User: The target is the CRISPR-associated endoribonuclease Cas2 from Euryarchaeota.

Target sequence: MPSKFVLIAYDITDNSLRNRLVDVLFYFNLQRVQYSVFLGYISETHLNHMVEQIYDDFEHEDVKILIVEICKGCFKNIRSINYDIPKEERKHLVV

Starting minibinder: DDVELGEGTVAEIFMPGNNVINLTVPAEIAPALLRAIRRRFDVNARRYGGKNHLIIEFKSKEQAEEVARFIQSAARAILAEVRRAESQ

The two are predicted to dock like this:
């Protein structure tokens, strides 16, 4: 199944609204790499669900949210200093 | 909405990185497991995404491994305890 690599950045000053977005992003298995920046792999189906939920929750709020899909060709050109860029392989333990 | 578990599974532990666990367990043990995690670890654990889903946000990579080991050892025991109580 094709995965997308996404970057989500936001500027939300209200603590409650910010925490709501953070929960959504963690639920969809993205990783926090800066205070207001998340990165990670997500299936196209889950990405569509996440984007729909974010629109439903925030489109009428005084917030700024940027969602960027990064193509595979562009991914290898990402430059970072002191970042652990998320890997597509994830730890999944079944008990 | 509750998240589905595979047949015979008592916990699914998904660790997309070093700062979060997404945990799915039977709804019947989620409250007890959440309390056990909060009591034992200094982490931000909460329910989100249904009655059987927990988000556990960590302060360190070391905590993630410790919490994952705890869930592996505790989830079945808690499930057995709850089911034993229900059969009485």
């Amino acid at each position: 199944m094709p995965s997308k690599f996404v970057l989500i950045a936001y500027d939300i000053t209200d603590n409650s609204l910010r925490n709501r977005l953070v929960d959504v992003l963690f639920y969809f298995n993205l990783q926090r790499v800066q205070y207001s920046v998340f990165l990670g792999y997500i299936s196209e189906t889950h990405l569509n669900h996440m984007v729909e939920q974010i629109y439903d929750d925030f489109e009428h709020e005084d917030v700024k949210i940027l969602i960027v899909e990064i193509c595979k060709g562009c991914f290898k050109n990402i430059r970072s200093i002191n970042y652990d860029i998320p890997k597509e392989e994830r730890k999944h333990l079944v008990v | 909405d509750d998240v589905e578990l595979g047949e015979g599974t008592v916990a699914e532990i998904f660790m997309p990185g070093n700062n979060v666990i997404n945990l799915t367990v039977p709804a019947e043990i989620a409250p007890a497991l959440l309390r056990a995690i909060r009591r034992r670890f200094d982490v931000n654990a909460r329910r989100y995404g249904g009655k059987n889903h927990l988000i556990i946000e960590f302060k360190s990579k070391e905590q993630a491994e410790e919490v994952a080991r705890f869930i592996q050892s505790a989830a079945r025991a808690i499930l057995a305890e709850v089911r034993r109580a229900e059969s009485q």

Expert: Every structure and every effect on binding here is computed from a prediction of the interface, not measured.

User: Binder Q72, in the second helix, rests against target V95. My colleague expects Q72Y to bind more poorly than the starting design, our reference. Do the predictions agree?

Expert: Yes, predicted binding is weaker, so Q72 stays. The tyrosine still lies against target V95, and the contacts do not explain the loss.

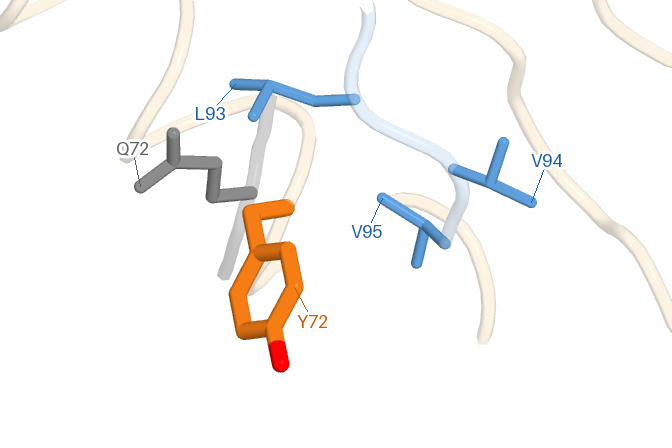
Q72Y near target L93, V94 and V95, with the old side chain gray, the new one orange and target residues blue. These views use one predicted model apiece and draw its polar contacts as dashes; only those that persist from model to model count as bonds in the text.

User: Binder F14, on the first strand, touches target N29, R90 and H92. Would F14I make the modelled complex more or less stable?

Expert: More stable in the model, and F14I becomes the reference. Isoleucine keeps target R90 and H92 but leaves N29, while binder E12 gains packing and a hydrogen bond with target H92. A smaller, beta-branched side chain may suit this strand and give its neighbor room.

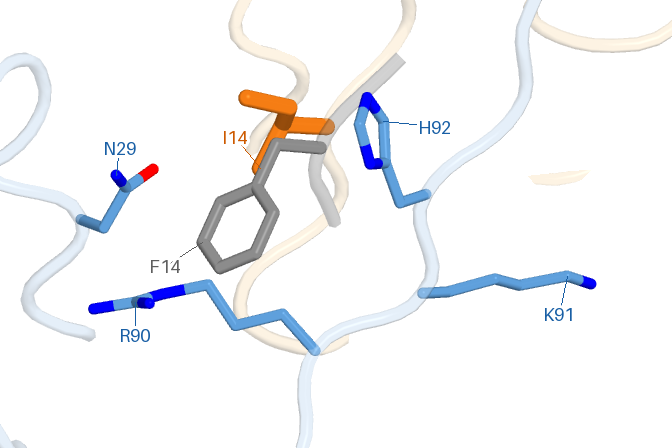
F14I beside target N29, R90, K91 and H92.

User: Binder loop residue Y48 covers target D23, V24 and Y27 and hydrogen-bonds to Q53, while binder G49 grazes target Y27. Is Y48R/G49F beneficial, detrimental or neutral?

Expert: Neutral by prediction, so the reference stands. Binder R48 forms a salt bridge with target D23, and binder F49 covers target D23, V24 and Y27. The new ring may replace the old one, though the swaps' effects cannot be separated.

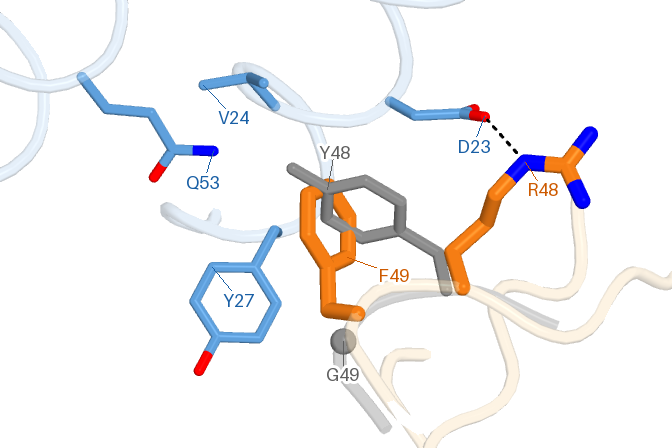
Y48R/G49F with target D23, V24, Y27 and Q53.

User: Binder A68, in the second helix, only brushes target L93. Does A68S retain less predicted affinity than the reference?

Expert: No, about the same is predicted, and A68 stays. Serine is just as peripheral. Binder E65 gains a salt bridge with target K91, while binder I13 stops packing against target L93.

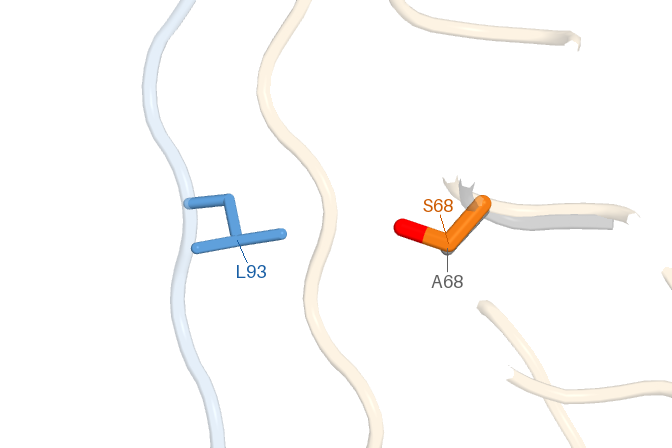
A68S near target L93.

User: Back at binder Y48, with its ring on the target helix and its hydrogen bond to target Q53, my colleague thinks Y48F would bind more poorly. Is that so?

Expert: No, predicted binding is comparable, and the reference keeps Y48. Phenylalanine still covers target D23, V24 and Y27 without the hydrogen bond, suggesting that the hydroxyl adds little.

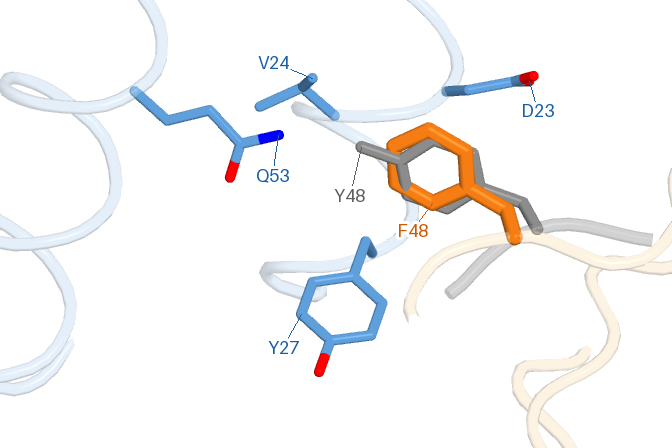
Y48F against target D23, V24, Y27 and Q53.

User: Binder R76, in the second helix, makes glancing contact with target V95. Would the complex be more or less stable with R76W?

Expert: About equally stable in the model, so R76 remains. Tryptophan also only skims target V95, so its large ring probably buries little extra surface.

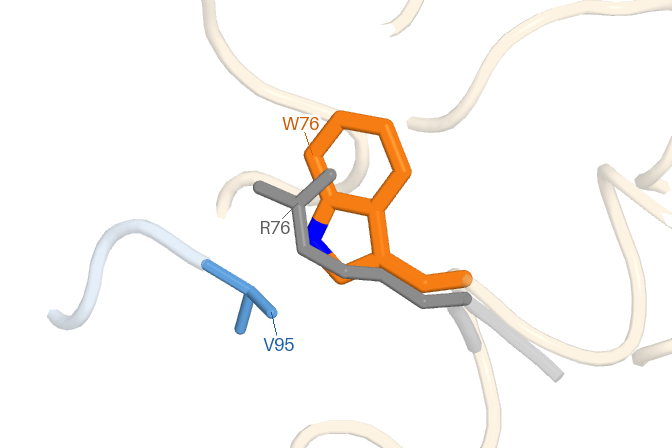
R76W near target V95.

User: Binder E12 packs and hydrogen-bonds with target H92. Binder E57, on the fourth strand, touches target F26 and forms a salt bridge with R32. Which label fits E12L/E57H?

Expert: Strongly detrimental by prediction, and both swaps are dropped. The variant has no reliable bound arrangement, so its contacts cannot be read. Removing two acidic side chains with polar partners may be responsible, but neither swap can be blamed individually.

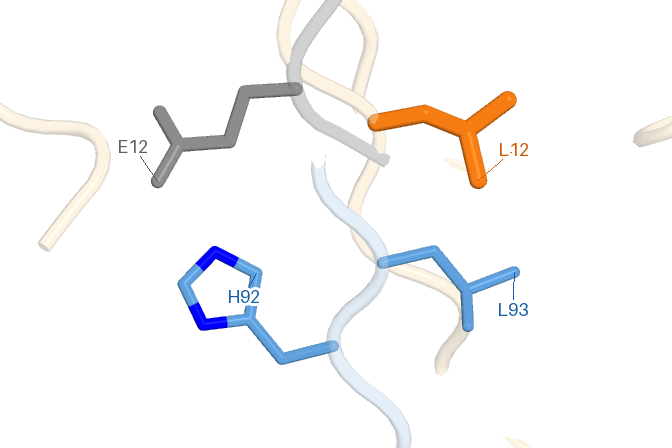
E12L, overlaid on the reference pose, with target H92 and L93.

User: Binder N22, on the second strand, hydrogen-bonds to target N29 and the backbone of target F26. Does N22S retain less affinity?

Expert: Yes, it is predicted to retain less, so N22 stays. Serine keeps the bond to target N29 but loses the one to F26, probably because its short hydroxyl side chain cannot bridge both as the amide does.

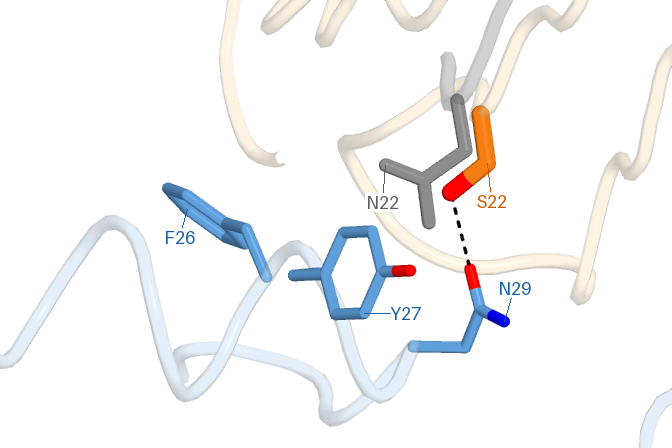
N22S with target F26, Y27 and N29.

User: My colleague expects poorer binding from Y48I, which replaces the binder ring lying across target D23, V24 and Y27. What is your view?

Expert: The prediction supports your colleague, and Y48 stays. Isoleucine reaches only target D23, and binder I55 loses its own contact with that residue. New salt bridges elsewhere do not compensate. Since phenylalanine is tolerated, this patch seems to favor a broad aromatic face.

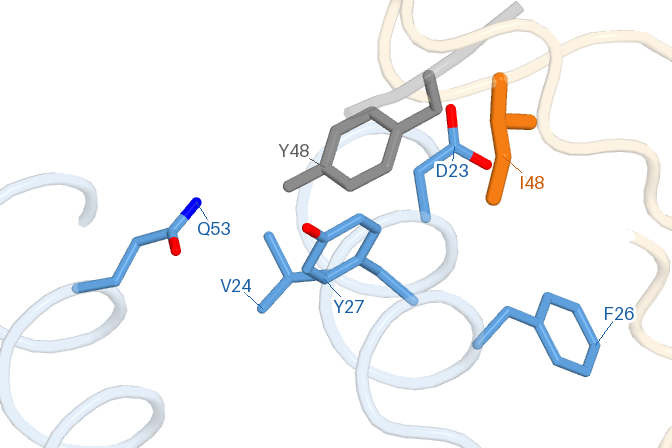
Y48I with target D23, V24, F26, Y27 and Q53.

User: Binder G49 has no side chain and hardly reaches target Y27. Would G49R leave the complex more or less stable?

Expert: Much more stable in the model, making it the new reference. Arginine lies against target Q53 and forms a salt bridge with D57, so its length and charge likely recruit an unused patch. Binder V3 and N18 also pick up target Y27 and Q31 respectively, though binder I13 loses its packing against target L93.

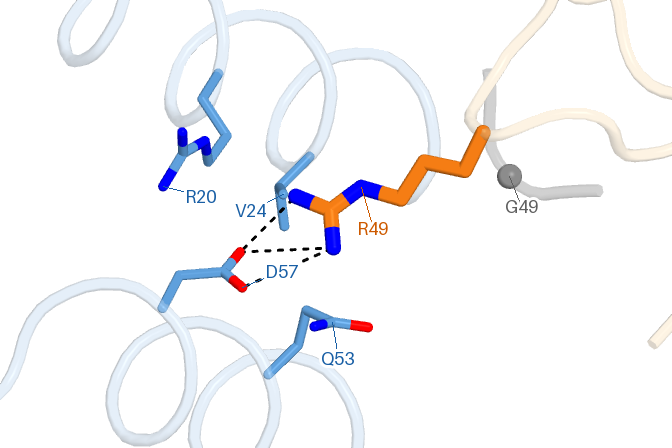
G49R with target R20, V24, Q53 and D57, the earlier binder overlaid on the new pose.

User: Binder I13, on the first strand, makes a backbone hydrogen bond with target L93. Is I13R beneficial, detrimental or neutral?

Expert: Strongly detrimental in the prediction, so I13 stays. The binder shifts, arginine only grazes target E88 and L93, and binder T9 and V10 lose their packing on target V94 and backbone bond to V95 respectively. A long, charged side chain seems to disturb the pairing of the two strands.

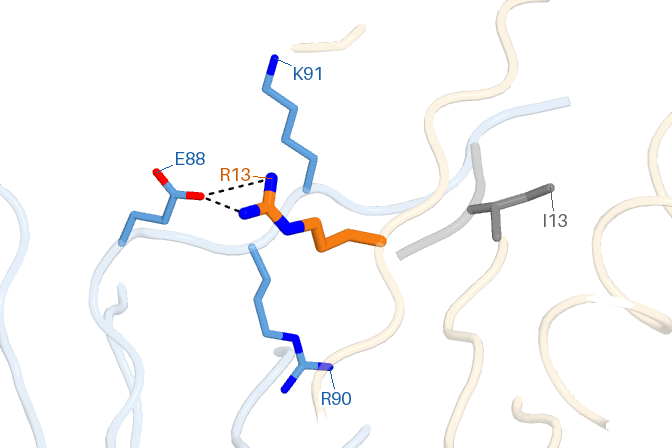
I13R with target E88, R90 and K91, the earlier binder overlaid on the new pose.

User: Binder R49 touches target Q53 and pairs with D57. Does R49N hold less affinity than the reference?

Expert: Yes, far less is predicted, and R49 stays. Asparagine finds no lasting target contact, and binder V3 leaves target Y27. Like glycine, it lacks arginine's reach and charge, which supports the importance of the salt bridge.

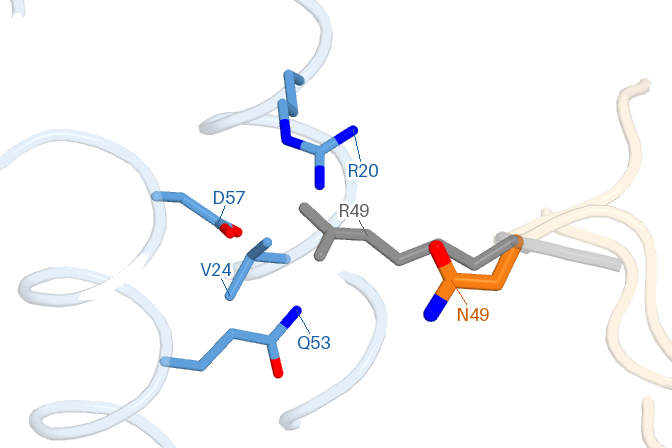
R49N with target R20, V24, Q53 and D57.

User: Binder I55, on the fourth strand, sits against target D23 and F26. Is my colleague right that I55L binds more poorly?

Expert: Yes, according to the prediction, so I55 stays. Leucine touches the same residues, although binder V3 loses target Y27. The contacts give no clear explanation, but isoleucine's beta branch may suit the strand better.

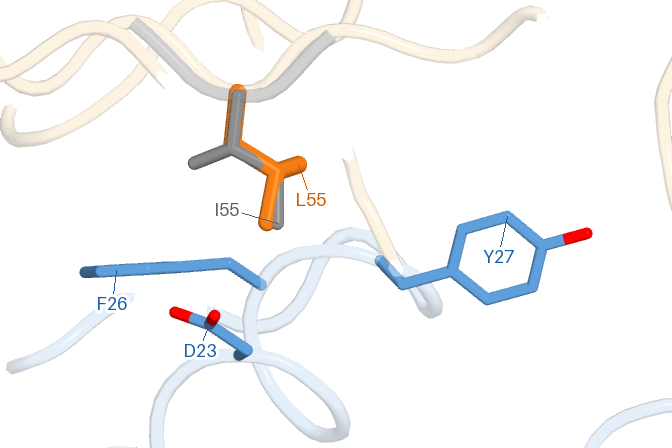
I55L with target D23, F26 and Y27.

User: Returning to binder I13 and its backbone bond with target L93, would I13Q make the complex more or less stable?

Expert: Less stable in the model, and it is not kept. Glutamine hydrogen-bonds to target R90 and the K91 backbone and touches L93, but the binder moves. Binder T24 now pairs with target L93, and binder V10 loses its backbone bond to target V95. The added bonds apparently do not repay the disrupted pairing.

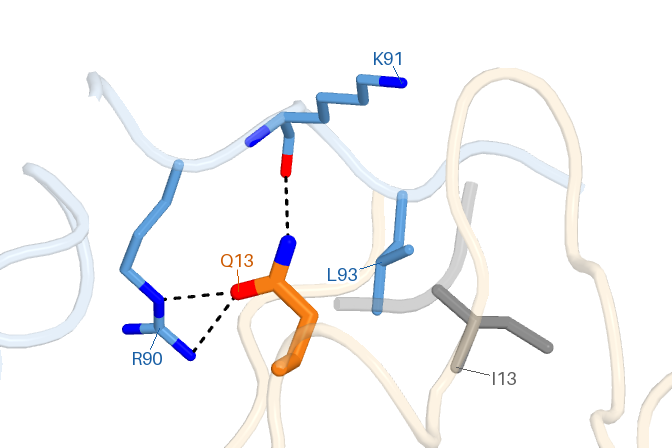
I13Q with target R90, K91 and L93, the earlier binder overlaid on the new pose.

User: Binder R46, on the third strand, forms a salt bridge with target D23. Binder E57 forms one with target R32 and touches F26. How would you label R46Q/E57V?

Expert: Strongly detrimental by prediction, so neither is carried forward. No dependable binding pose emerges, plausibly because both charge pairs are removed. Both rounds that replace binder E57 lose the pose, but each includes another swap, so its role remains uncertain.

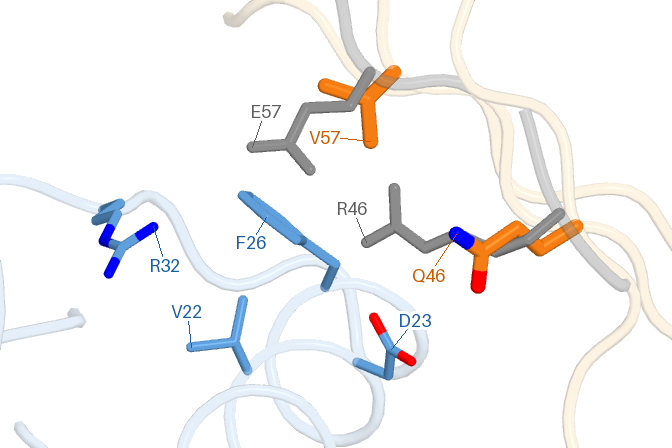
R46Q/E57V with target V22, D23, F26 and R32.

User: Binder E12 lies against target H92 and hydrogen-bonds to it. Does E12F retain less affinity?

Expert: Yes, much less in the prediction, and E12 stays. Phenylalanine packs against target L93 and takes over the backbone bond from binder I13, while binder A11 loses its bond to target V95. A hydrophobic residue here may pull the strands out of register.

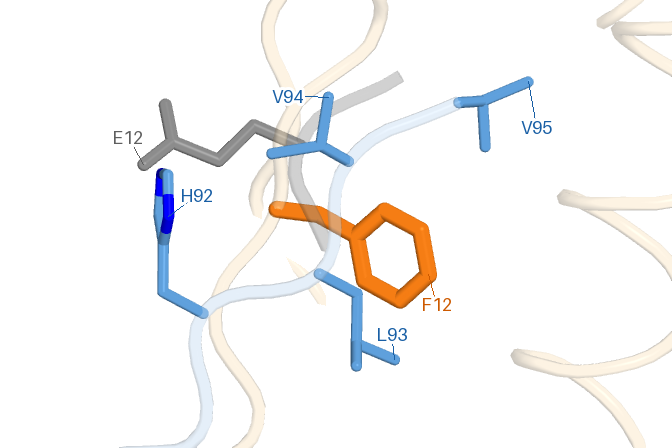
E12F with target H92, L93, V94 and V95.

User: Binder A11, on the first strand, meets target V95 through both packing and a backbone hydrogen bond. My colleague suspects A11G binds more poorly. Do you agree?

Expert: Yes, predicted binding is far weaker, so A11 stays. Glycine keeps the bond but loses the packing, and binder Q72 also leaves target V95. The methyl group probably helps seat that valine, and glycine's flexibility may loosen the strand.

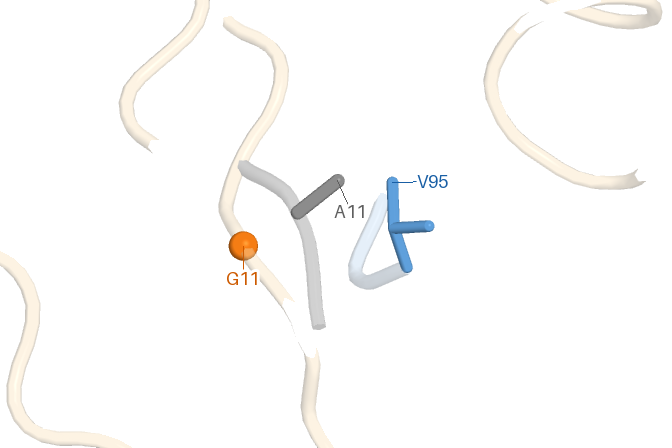
A11G beside target V95.

User: Two binder loop residues, V3 and P16, touch target Y27 and N29 respectively. Would V3I/P16N make the complex more or less stable?

Expert: More stable in the model, and the pair enters the reference. Binder I3 stays against target Y27. Binder N16 hydrogen-bonds to the target N29 backbone, bonds to Q31 through its own backbone and touches R90. Binder I13 regains packing on target L93, while binder E12 leaves target H92. Asparagine offers hydrogen-bond donors that proline lacks, but neither swap can take sole credit.

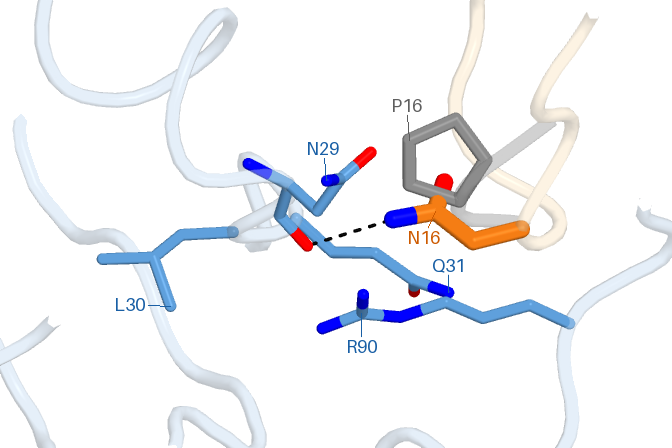
P16N with target N29, L30, Q31 and R90.

User: Binder I13 now both packs against target L93 and bonds to its backbone. Is I13F beneficial, detrimental or neutral?

Expert: Strongly detrimental by prediction, so I13 stays. Phenylalanine packs and pairs with target K91 instead, and binder V10 stops packing against target V95. With arginine and glutamine also unfavorable, a compact, branched hydrophobe seems best at holding the register.

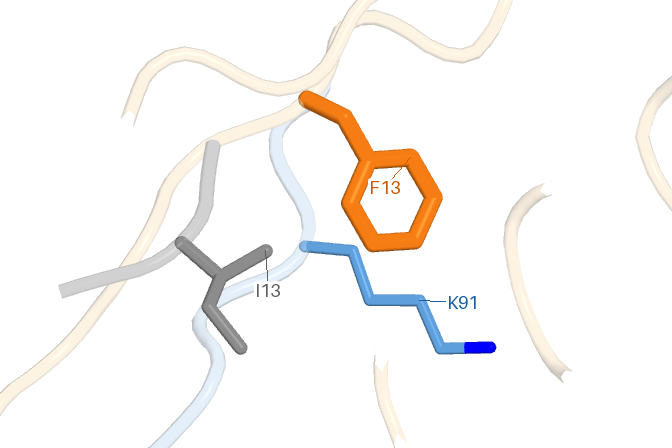
I13F with target K91, the earlier binder overlaid on the new pose.

User: Which design comes out best, and what does this target want from a binder?

Expert: The best carries V3I/F14I/P16N/G49R. It has a confidently modelled interface and is predicted to bind far better than the start.

Final sequence: DDIELGEGTVAEIIMNGNNVINLTVPAEIAPALLRAIRRRFDVNARRYRGKNHLIIEFKSKEQAEEVARFIQSAARAILAEVRRAESQ

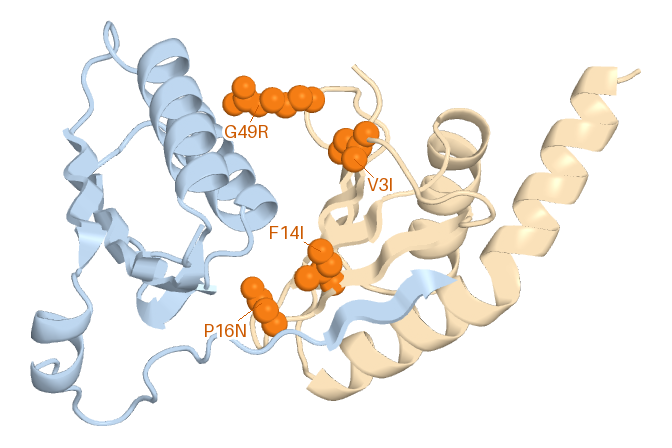
The final complex, with the target pale blue, the binder pale orange and the side chains that differ from the start as orange spheres.

The predictions favor a binder strand paired with target K91, L93 and V95 through the backbones of binder V10, A11, I13 and M15. They prefer alanine to glycine at binder position 11, glutamate to phenylalanine at 12, and isoleucine at 13 and 14.

Along the target's helices, they favor an aromatic ring at binder position 48 over target D23, V24 and Y27, isoleucine at binder 55 against target F26, and arginine at binder 49 reaching target D57. Near target N29, they favor asparagine at binder 22 and, together with I3, at 16. Binder R46 and E57 are worth keeping, although neither is tested alone.

The predictions argue against shortening binder residues 22 or 49, leaving the aromatic patch uncovered, or making swaps that displace the paired strand. Larger aromatics at binder positions 72 and 76 bring no predicted gain.